An aspartate flanked by alanine and valine stands out on a helix near the C-terminus of the target, the protein component of ribonuclease P from Hoyosella. The binder is a nanobody, numbered sequentially along its chain. All structures and binding effects here come from computation rather than measurement.

Target: MLPPANRIRSHREFTKTVRGGVKVGQRDIVLYILRSDETELARTGGPRFGLIVSKAVGNAVERHRVSRVLRHAISRVCANVDWRADVVVRALPRSRDSSYFEMIHQLERGLSRADVLAGAR

Starting nanobody: QVQLVESGGGSVQAGGSLRLSCAASGYTVSTGYIAWFRQAPGKGDERVAVIGSRHSITNYADSVKGRFTISQDNAKNTVYLQMNSLKPEDTALYYCASHTLFGWQGKWPNWGQGTQVTVSS

Co-folded model of the target and the binder:
């Protein structure tokens, strides 16, 4: 379970991340990664995560399962994210059938691809 | 403590080939990221290739695509840069860098001393 300091807390911050962040798609999820201005994040904790699981994923039971699996996977990965960023993870319909380990892999691969794109210089 | 040791540099005529090695200690190449950078006289650093095999990541600078290949040997804990069809503009000090966390954008905490590559007309 993520500490409060590692959770995106407001609708405004979610929207900013989705609209302004680098979009990286995986099989079952999409990541939106927004680096904050160094000054804004230099005084707070590490990365922050938000989760979107819409009705496109399934019924209420299916969405709760997907949310739980993703929150556990995010908790596992969070300690390995070095820099201050806001990361919104959007579940795709296929996520209904994804395992915990598949979610960890896709999160890690998505974060790695974002690093490659950002460090192309 | 991480150590990265480059070897395989030297002088070669245009059109020739060289293979650079980056031997790592205190760091497991199969679980992290290794990049090759180069610095030509009077120029800034250019990241020419990145490998992160745990997540099937490889990436190349446009200037070397199709000519350079990054690879690794996990048993020897070593990353290679195969450089084919070398051009005089490939002349540079080549060095490797390593990272173990996501979000390494813009900062590489460990790097080697470098190996000189000189390509003559």
């Amino acid at each position: 379970m993520l500490p409060p300091a590692n959770r995106i807390r407001s609708h405004r911050e979610f929207t900013k991340t989705v609209r302004g962040g680098v979009k990286v798609g995986q099989r079952d999820i999409v990541l939106y990664i927004l680096r904050s201005d160094e000054t804004e994040l230099a005084r707070t904790g590490g990365p922050r995560f938000g989760l979107i699981v819409s009705k496109a994923v399934g019924n209420a039971v299916e969405r709760h399962r997907v949310s739980r699996v993703l929150r556990h996977a995010i908790s596992r990965v969070c300690a390995n994210v070095d820099w201050r960023a806001d990361v919104v993870v959007r579940a795709l319909p296929r996520s209904r059938d994804s395992s915990y380990f598949e979610m960890i892999h896709q999160l890690e691969r998505g974060l790695s691809r974002a690093d490659v794109l950002a460090g192309a210089r | 403590q991480v150590q990265l040791v480059e070897s395989g540099g030297g002088s070669v005529q245009a059109g020739g080939s060289l293979r650079l090695s980056c031997a790592a200690s205190g760091y497991t190449v199969s679980t992290g990221y290794i990049a090759w950078f180069r610095q030509a006289p009077g120029k800034g650093d250019e990241r020419v290739a990145v490998i992160g095999s745990r997540h099937s990541i490889t990436n190349y600078a446009d200037s070397v695509k199709g000519r350079f290949t990054i690879s690794q040997d996990n048993a020897k804990n070593t990353v290679y840069l195969q450089m084919n069809s070398l051009k005089p503009e490939d002349t540079a000090l080549y060095y490797c860098a390593s990272h173990t966390l996501f979000g390494w954008q813009g900062k590489w905490p460990n790097w080697g001393q470098g190996t000189q590559v000189t390509v003559s007309s």

Every edit is made to the nanobody and judged against the baseline, the best design so far. The first baseline is the starting sequence, which has no reliable pose on the target.

## Design 1

What does Arg54→Gly/Leu101→Ile do, removing a CDR2 charge and reshaping a CDR3 side chain, neither with known contacts?

Result: The pair is predicted to diminish binding. The pose stays uncertain, so contacts offer no explanation.

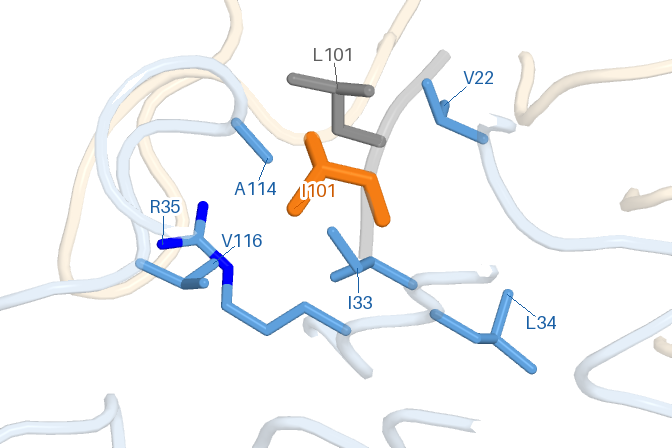
Leu101→Ile is shown with target Ile33, Arg35 and Val116, with the old side chain gray, the new one orange and target residues blue. Here and below, any dashes link polar atoms that lie close in one sampled model; the text goes by what most predictions agree on, which may be fewer bonds.

## Design 2

Does His55→Arg/Leu101→His/Gln105→Asp help, adding charge and polarity at CDR2 and CDR3 positions without established partners?

Result: The modelled interface deteriorates, and again no dependable pose reveals why.

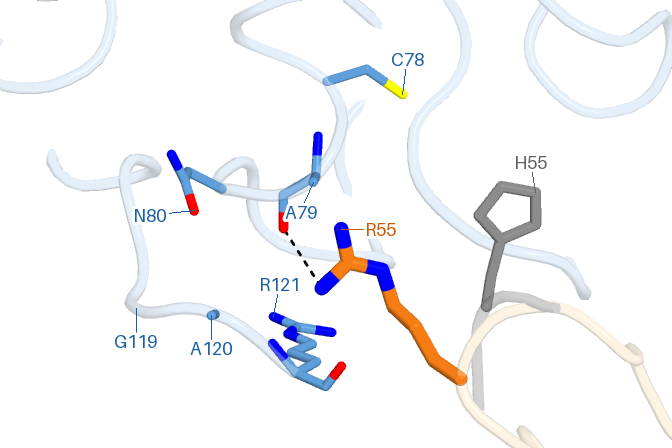
His55→Arg appears with target Asn80, Ala120 and Arg121.

## Design 3

How does His55→Asn/Gln105→Trp fare, placing an amide and a large ring at two of those same positions?

Result: These edits are predicted to diminish binding. The nanobody's placement remains unresolved.

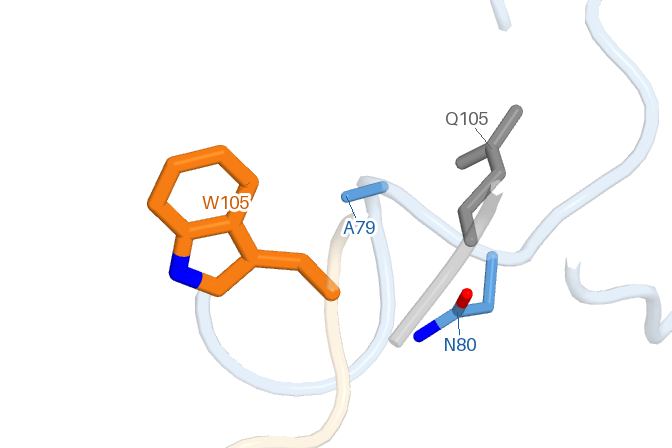
Gln105→Trp appears with target Ala79 and Asn80.

## Design 4

What follows from Gly103→Leu/Trp104→Arg, at neighboring CDR3 positions with no defined contacts?

Result: The pair is predicted to boost binding and becomes the baseline, now with a credible pose. Leu103 nestles against target Ile33, Val81, Ala85 and Leu111, and its backbone hydrogen-bonds to target Asp115. Arg104 only grazes target Arg35, Asp82 and Asp115. Leucine plausibly fills a hydrophobic pocket that glycine cannot, although neither edit is tested alone.

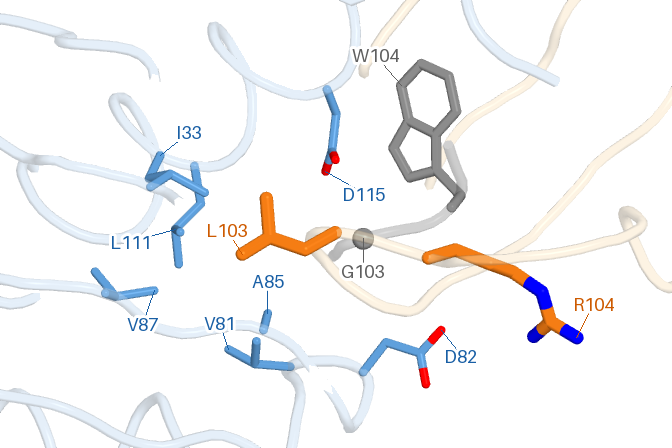
Gly103→Leu/Trp104→Arg appears with target Ile33, Val81, Leu111 and Asp115.

## Design 5

His55 rests on target His105, Glu108 and Arg109, while the nanobody's Gln105 hydrogen-bonds with target Asp82 and Arg84. What does His55→Leu/Gln105→Ser do?

Result: The modelled interface deteriorates and the pose becomes unreliable. Serine may be too short to replace glutamine against target Arg84, but the edits' effects cannot be separated.

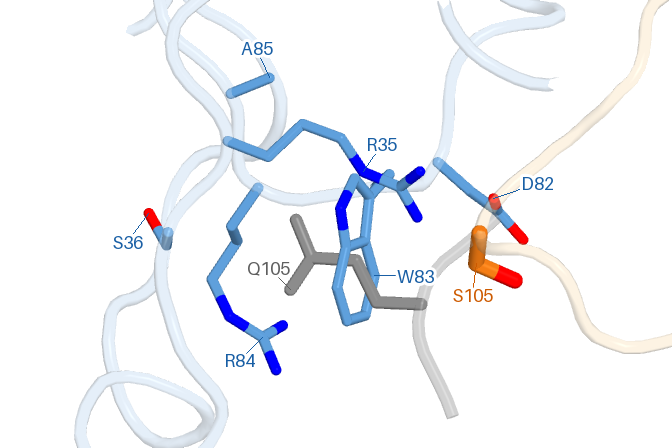
Gln105→Ser appears with target Asp82, Trp83 and Arg84.

## Design 6

Tyr33 in CDR1 hydrogen-bonds to target Ser112 and Asp115. In CDR2, Ile57 touches target Ser112, Arg113 and Val116, and Asn59 bonds to that valine's backbone. How does Tyr33→Asp/Ile57→Val/Asn59→Asp fare?

Result: The trio is predicted to diminish binding, leaving no trustworthy pose. Possibly the lost ring matters, or the new carboxylates are repelled by target Asp115.

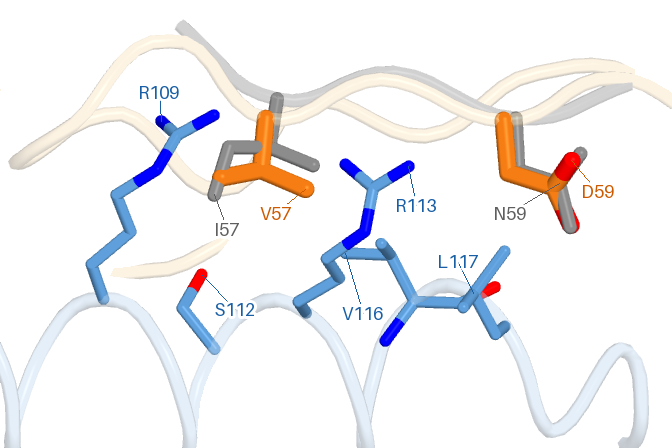
Ile57→Val/Asn59→Asp appears with target Ser112, Arg113 and Val116.

## Design 7

What happens with His55→Leu/Leu103→Ala, which alters the histidine beside target Glu108 and shortens the leucine in the pocket?

Result: The modelled interface deteriorates sharply, and no clear pose survives. Alanine probably leaves much of the pocket empty.

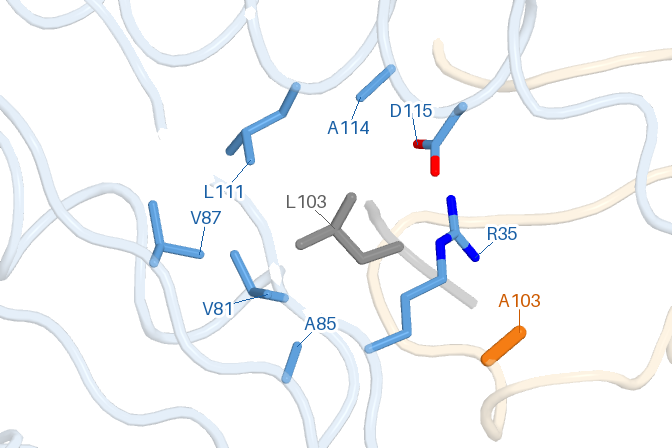
Leu103→Ala appears with target Val81, Ala85 and Leu111.

## Design 8

Phe102 in CDR3 pairs backbones with target Asn80 and Asp82 and lies against target Val81, Glu108 and Leu111, beside the pocket holding Leu103. What does Phe102→Asn/Leu103→Ile do?

Result: The change is predicted to diminish binding greatly, and the pose is lost. Asparagine gives up the ring's nonpolar surface, and isoleucine branches closer to the backbone than leucine; either could spoil the fit.

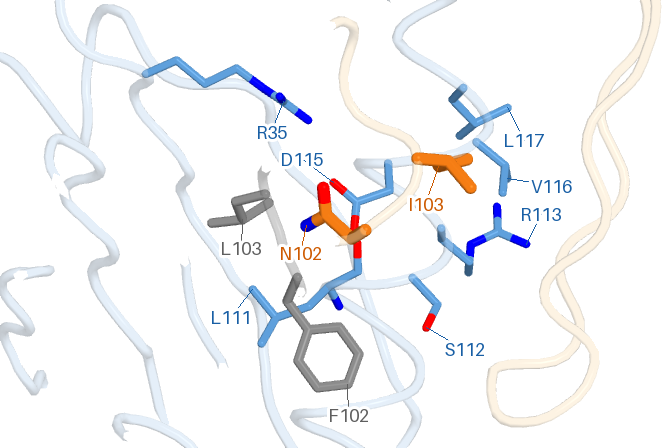
Phe102→Asn/Leu103→Ile appears with target Leu111, Ser112 and Asp115.

## Design 9

Tyr33 bonds to target Ser112 and Asp115, Gly52 in CDR2 brushes target Val116, and Leu103 occupies the pocket. How does Tyr33→Phe/Gly52→Leu/Leu103→Asp fare?

Result: The modelled interface deteriorates severely, without a settled pose. Burying a carboxylate among nonpolar residues near target Asp115 is likely costly, and Leu52 may add crowding.

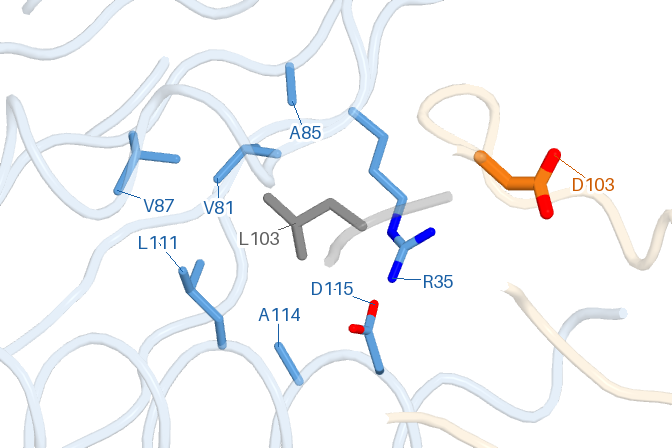
Leu103→Asp appears with target Val81, Leu111 and Asp115.

## Design 10

What about Tyr33→Phe/Leu103→Phe, which removes the hydroxyl facing target Ser112 and Asp115 and enlarges the pocket residue?

Result: This pair is predicted to diminish binding, though the pose holds. Phe33 keeps its packing but loses both hydrogen bonds. Phe103 gains target Arg35 and Ala114 at the expense of Val81 and Ala85, while Phe102 picks up target Ser112. The missing bonds or a poorer pocket fit could be responsible.

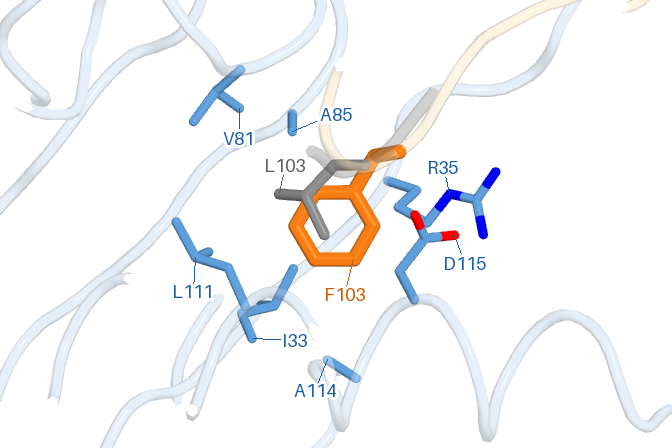
Leu103→Phe appears with target Ile33, Arg35, Leu111 and Ala114.

## Design 11

Val50 in CDR2 touches target Val116, and Leu101 touches target Asn80. What does Val50→Ile/Leu101→Ile do?

Result: The modelled interface improves, making this the baseline. Ile50 still meets target Val116, while Ile101 spans target Asn80, Val81 and Asp82. Leu103 also reaches target Arg35, and Gln105 gains a backbone hydrogen bond to target Arg84. CDR3 may sit more snugly, although either edit could contribute.

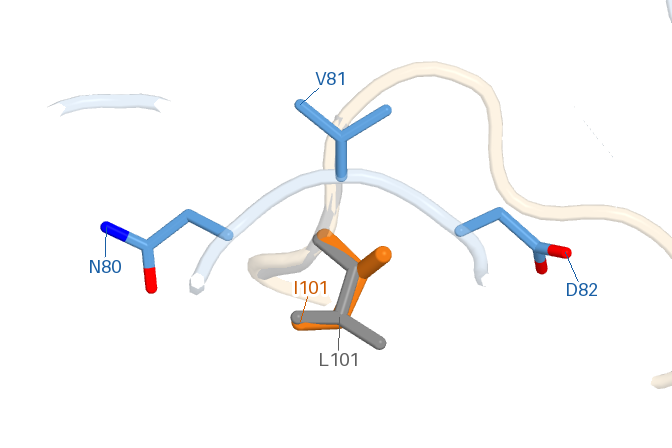
Leu101→Ile appears with target Asn80, Val81 and Asp82.

## Design 12

Ile50 leans on target Val116, whereas His99 in CDR3 has no lasting target contact. How does Ile50→Val/His99→Arg fare?

Result: A steep deterioration of the modelled interface follows, and the pose becomes uncertain. Since Val50 supported a pose earlier, Arg99 is the likelier cause, perhaps by disturbing the loop.

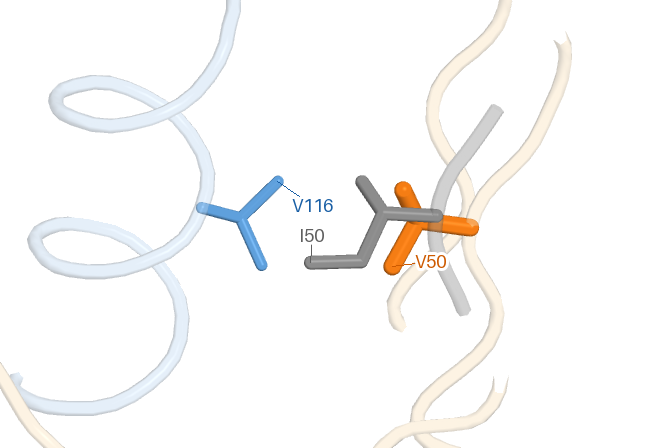
Ile50→Val appears with target Val116.

## Design 13

Ile57 lies along target Arg109, Ser112, Arg113 and Val116, and Leu103 remains in the pocket. What follows from Ile57→Val/Leu103→Ser?

Result: These edits are predicted to diminish binding markedly, with no convincing pose. Small, polar serine seems ill suited to the pocket's nonpolar walls.

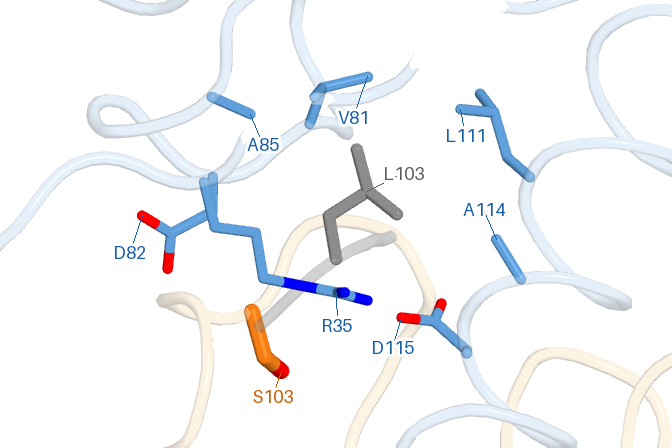
Leu103→Ser appears with target Val81, Ala85 and Leu111.

## Design 14

Gly32 in CDR1 has no consistent partner, His55 meets target His105, Glu108 and Arg109, and Ile57 lies further along that helix. What does Gly32→Leu/His55→Leu/Ile57→Val do?

Result: The trio is predicted to boost binding and becomes the baseline. Leu55 rests on target Glu108, and its backbone hydrogen-bonds to target Arg109. Val57 retains only target Arg113 and Val116, Leu32 makes no regular contact, and Phe102 loses a contact with target Val77.

The new bond may help, but the contacts do not fully explain the gain. Leu55 and Val57 are tolerated here, which suggests that their companion edits drove the earlier losses.

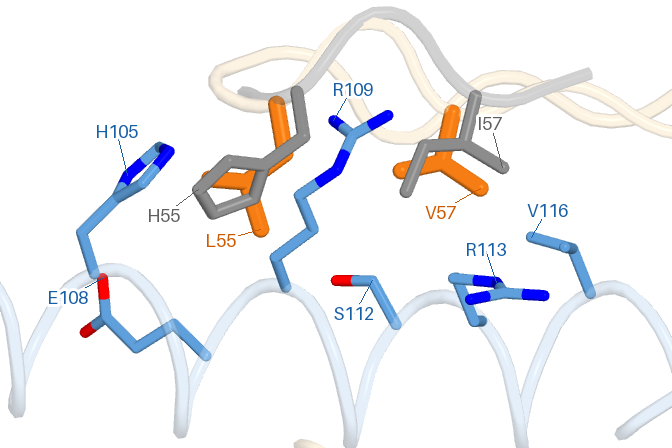
His55→Leu/Ile57→Val appears with target Glu108, Arg109, Arg113 and Val116.

## Design 15

Neither Thr31 in CDR1 nor Trp108 in CDR3 steadily touches the target. Does Thr31→Asp/Trp108→Tyr matter?

Result: The modelled interface deteriorates greatly and the pose is no longer reliable. Direct contacts do not explain this; altered loop shape might.

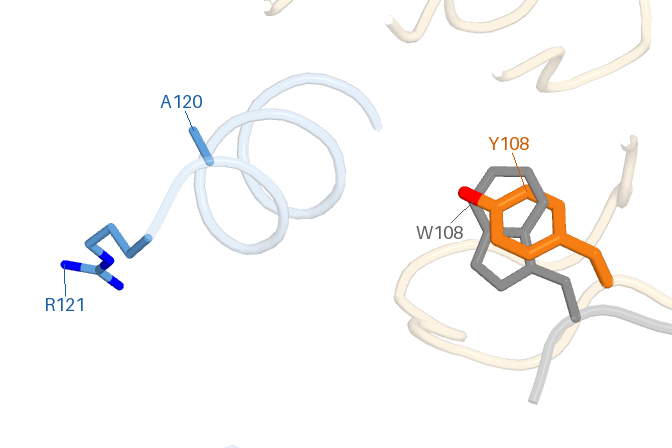
Trp108→Tyr appears with target Ala120 and Arg121.

## Design 16

How does Ile50→Val/Leu103→Ser fare, trimming the side chains against target Val116 and in the pocket?

Result: It is predicted to diminish binding sharply, leaving the pose unresolved. Ser103 is shared with design 13, again suggesting an underfilled pocket.

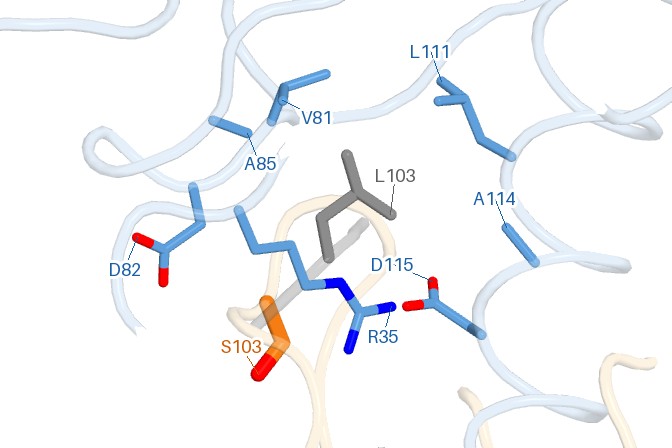
Leu103→Ser appears with target Val81, Leu111 and Asp115.

## Design 17

Tyr33 rests on target Ser112 and hydrogen-bonds to target Asp115, while Gly106 in CDR3 has no stable contact. What does Tyr33→Ile/Gly106→Thr do?

Result: The modelled interface deteriorates heavily, with no dependable pose. Isoleucine lacks both ring and hydroxyl, and threonine may restrict a bend that glycine allows.

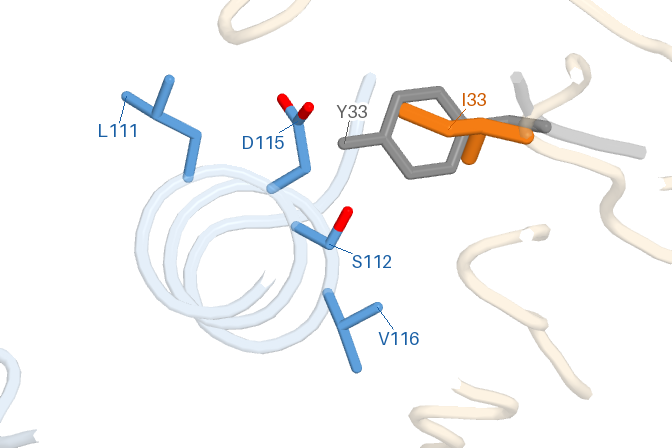
Tyr33→Ile appears with target Ser112, Asp115 and Val116.

## Design 18

Leu55 contacts target Glu108 and Arg109, Leu103 fills the pocket, and Gly106 has no steady partner. What follows from Leu55→Met/Leu103→Ile/Gly106→Ala?

Result: The combination is predicted to diminish binding greatly, and the pose is lost. Ile103 and a replaced Gly106 each featured in an earlier large loss, so pocket fit and loop geometry are both suspects.

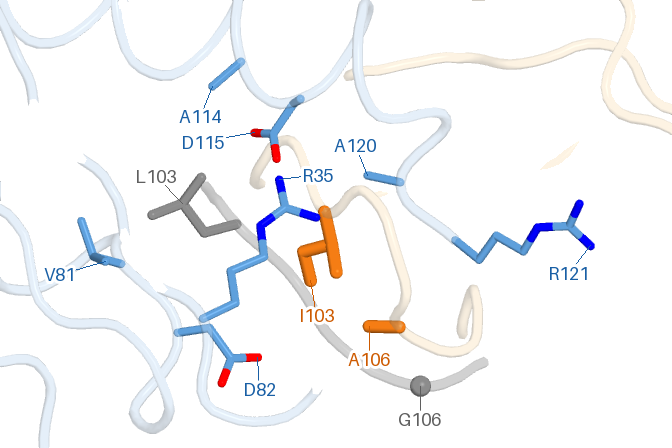
Leu103→Ile/Gly106→Ala appears with target Val81, Asp115 and Ala120.

## What the target wants

Design 14 is the best overall, carrying the edits of designs 4, 11 and 14. Its modelled interface improves greatly on the start, though confidence in it is moderate.

Final nanobody: QVQLVESGGGSVQAGGSLRLSCAASGYTVSTLYIAWFRQAPGKGDERVAIIGSRLSVTNYADSVKGRFTISQDNAKNTVYLQMNSLKPEDTALYYCASHTIFLRQGKWPNWGQGTQVTVSS

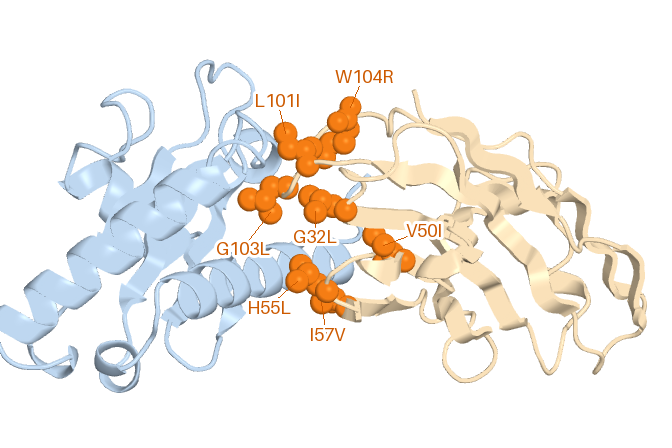
The final complex shows the target in pale blue, the nanobody in pale orange and the side chains changed from the start as orange spheres.

The predictions favor a hydrophobic CDR3 core. Leu103 fills the pocket formed by target Ile33, Val81, Ala85 and Leu111, with its backbone bonded to target Asp115. Ile101 and Phe102 cover target Asn80 to Asp82, and Gln105 meets target Asp82 and Arg84.

Along the target helix, they favor Tyr33 bonding to target Asp115 and aliphatic side chains at 50, 55 and 57. Arg54 forms a salt bridge with target Glu108, while Asn59 and framework Arg47 hydrogen-bond to the backbone of target Val116.

They disfavor replacing Leu103 with smaller, polar, β-branched or aromatic residues, or giving up Tyr33 or Phe102. Changes at Thr31, His99, Gly106 and Trp108 also warrant caution, despite their lack of steady contacts. Because every design combines edits, these preferences remain inferences.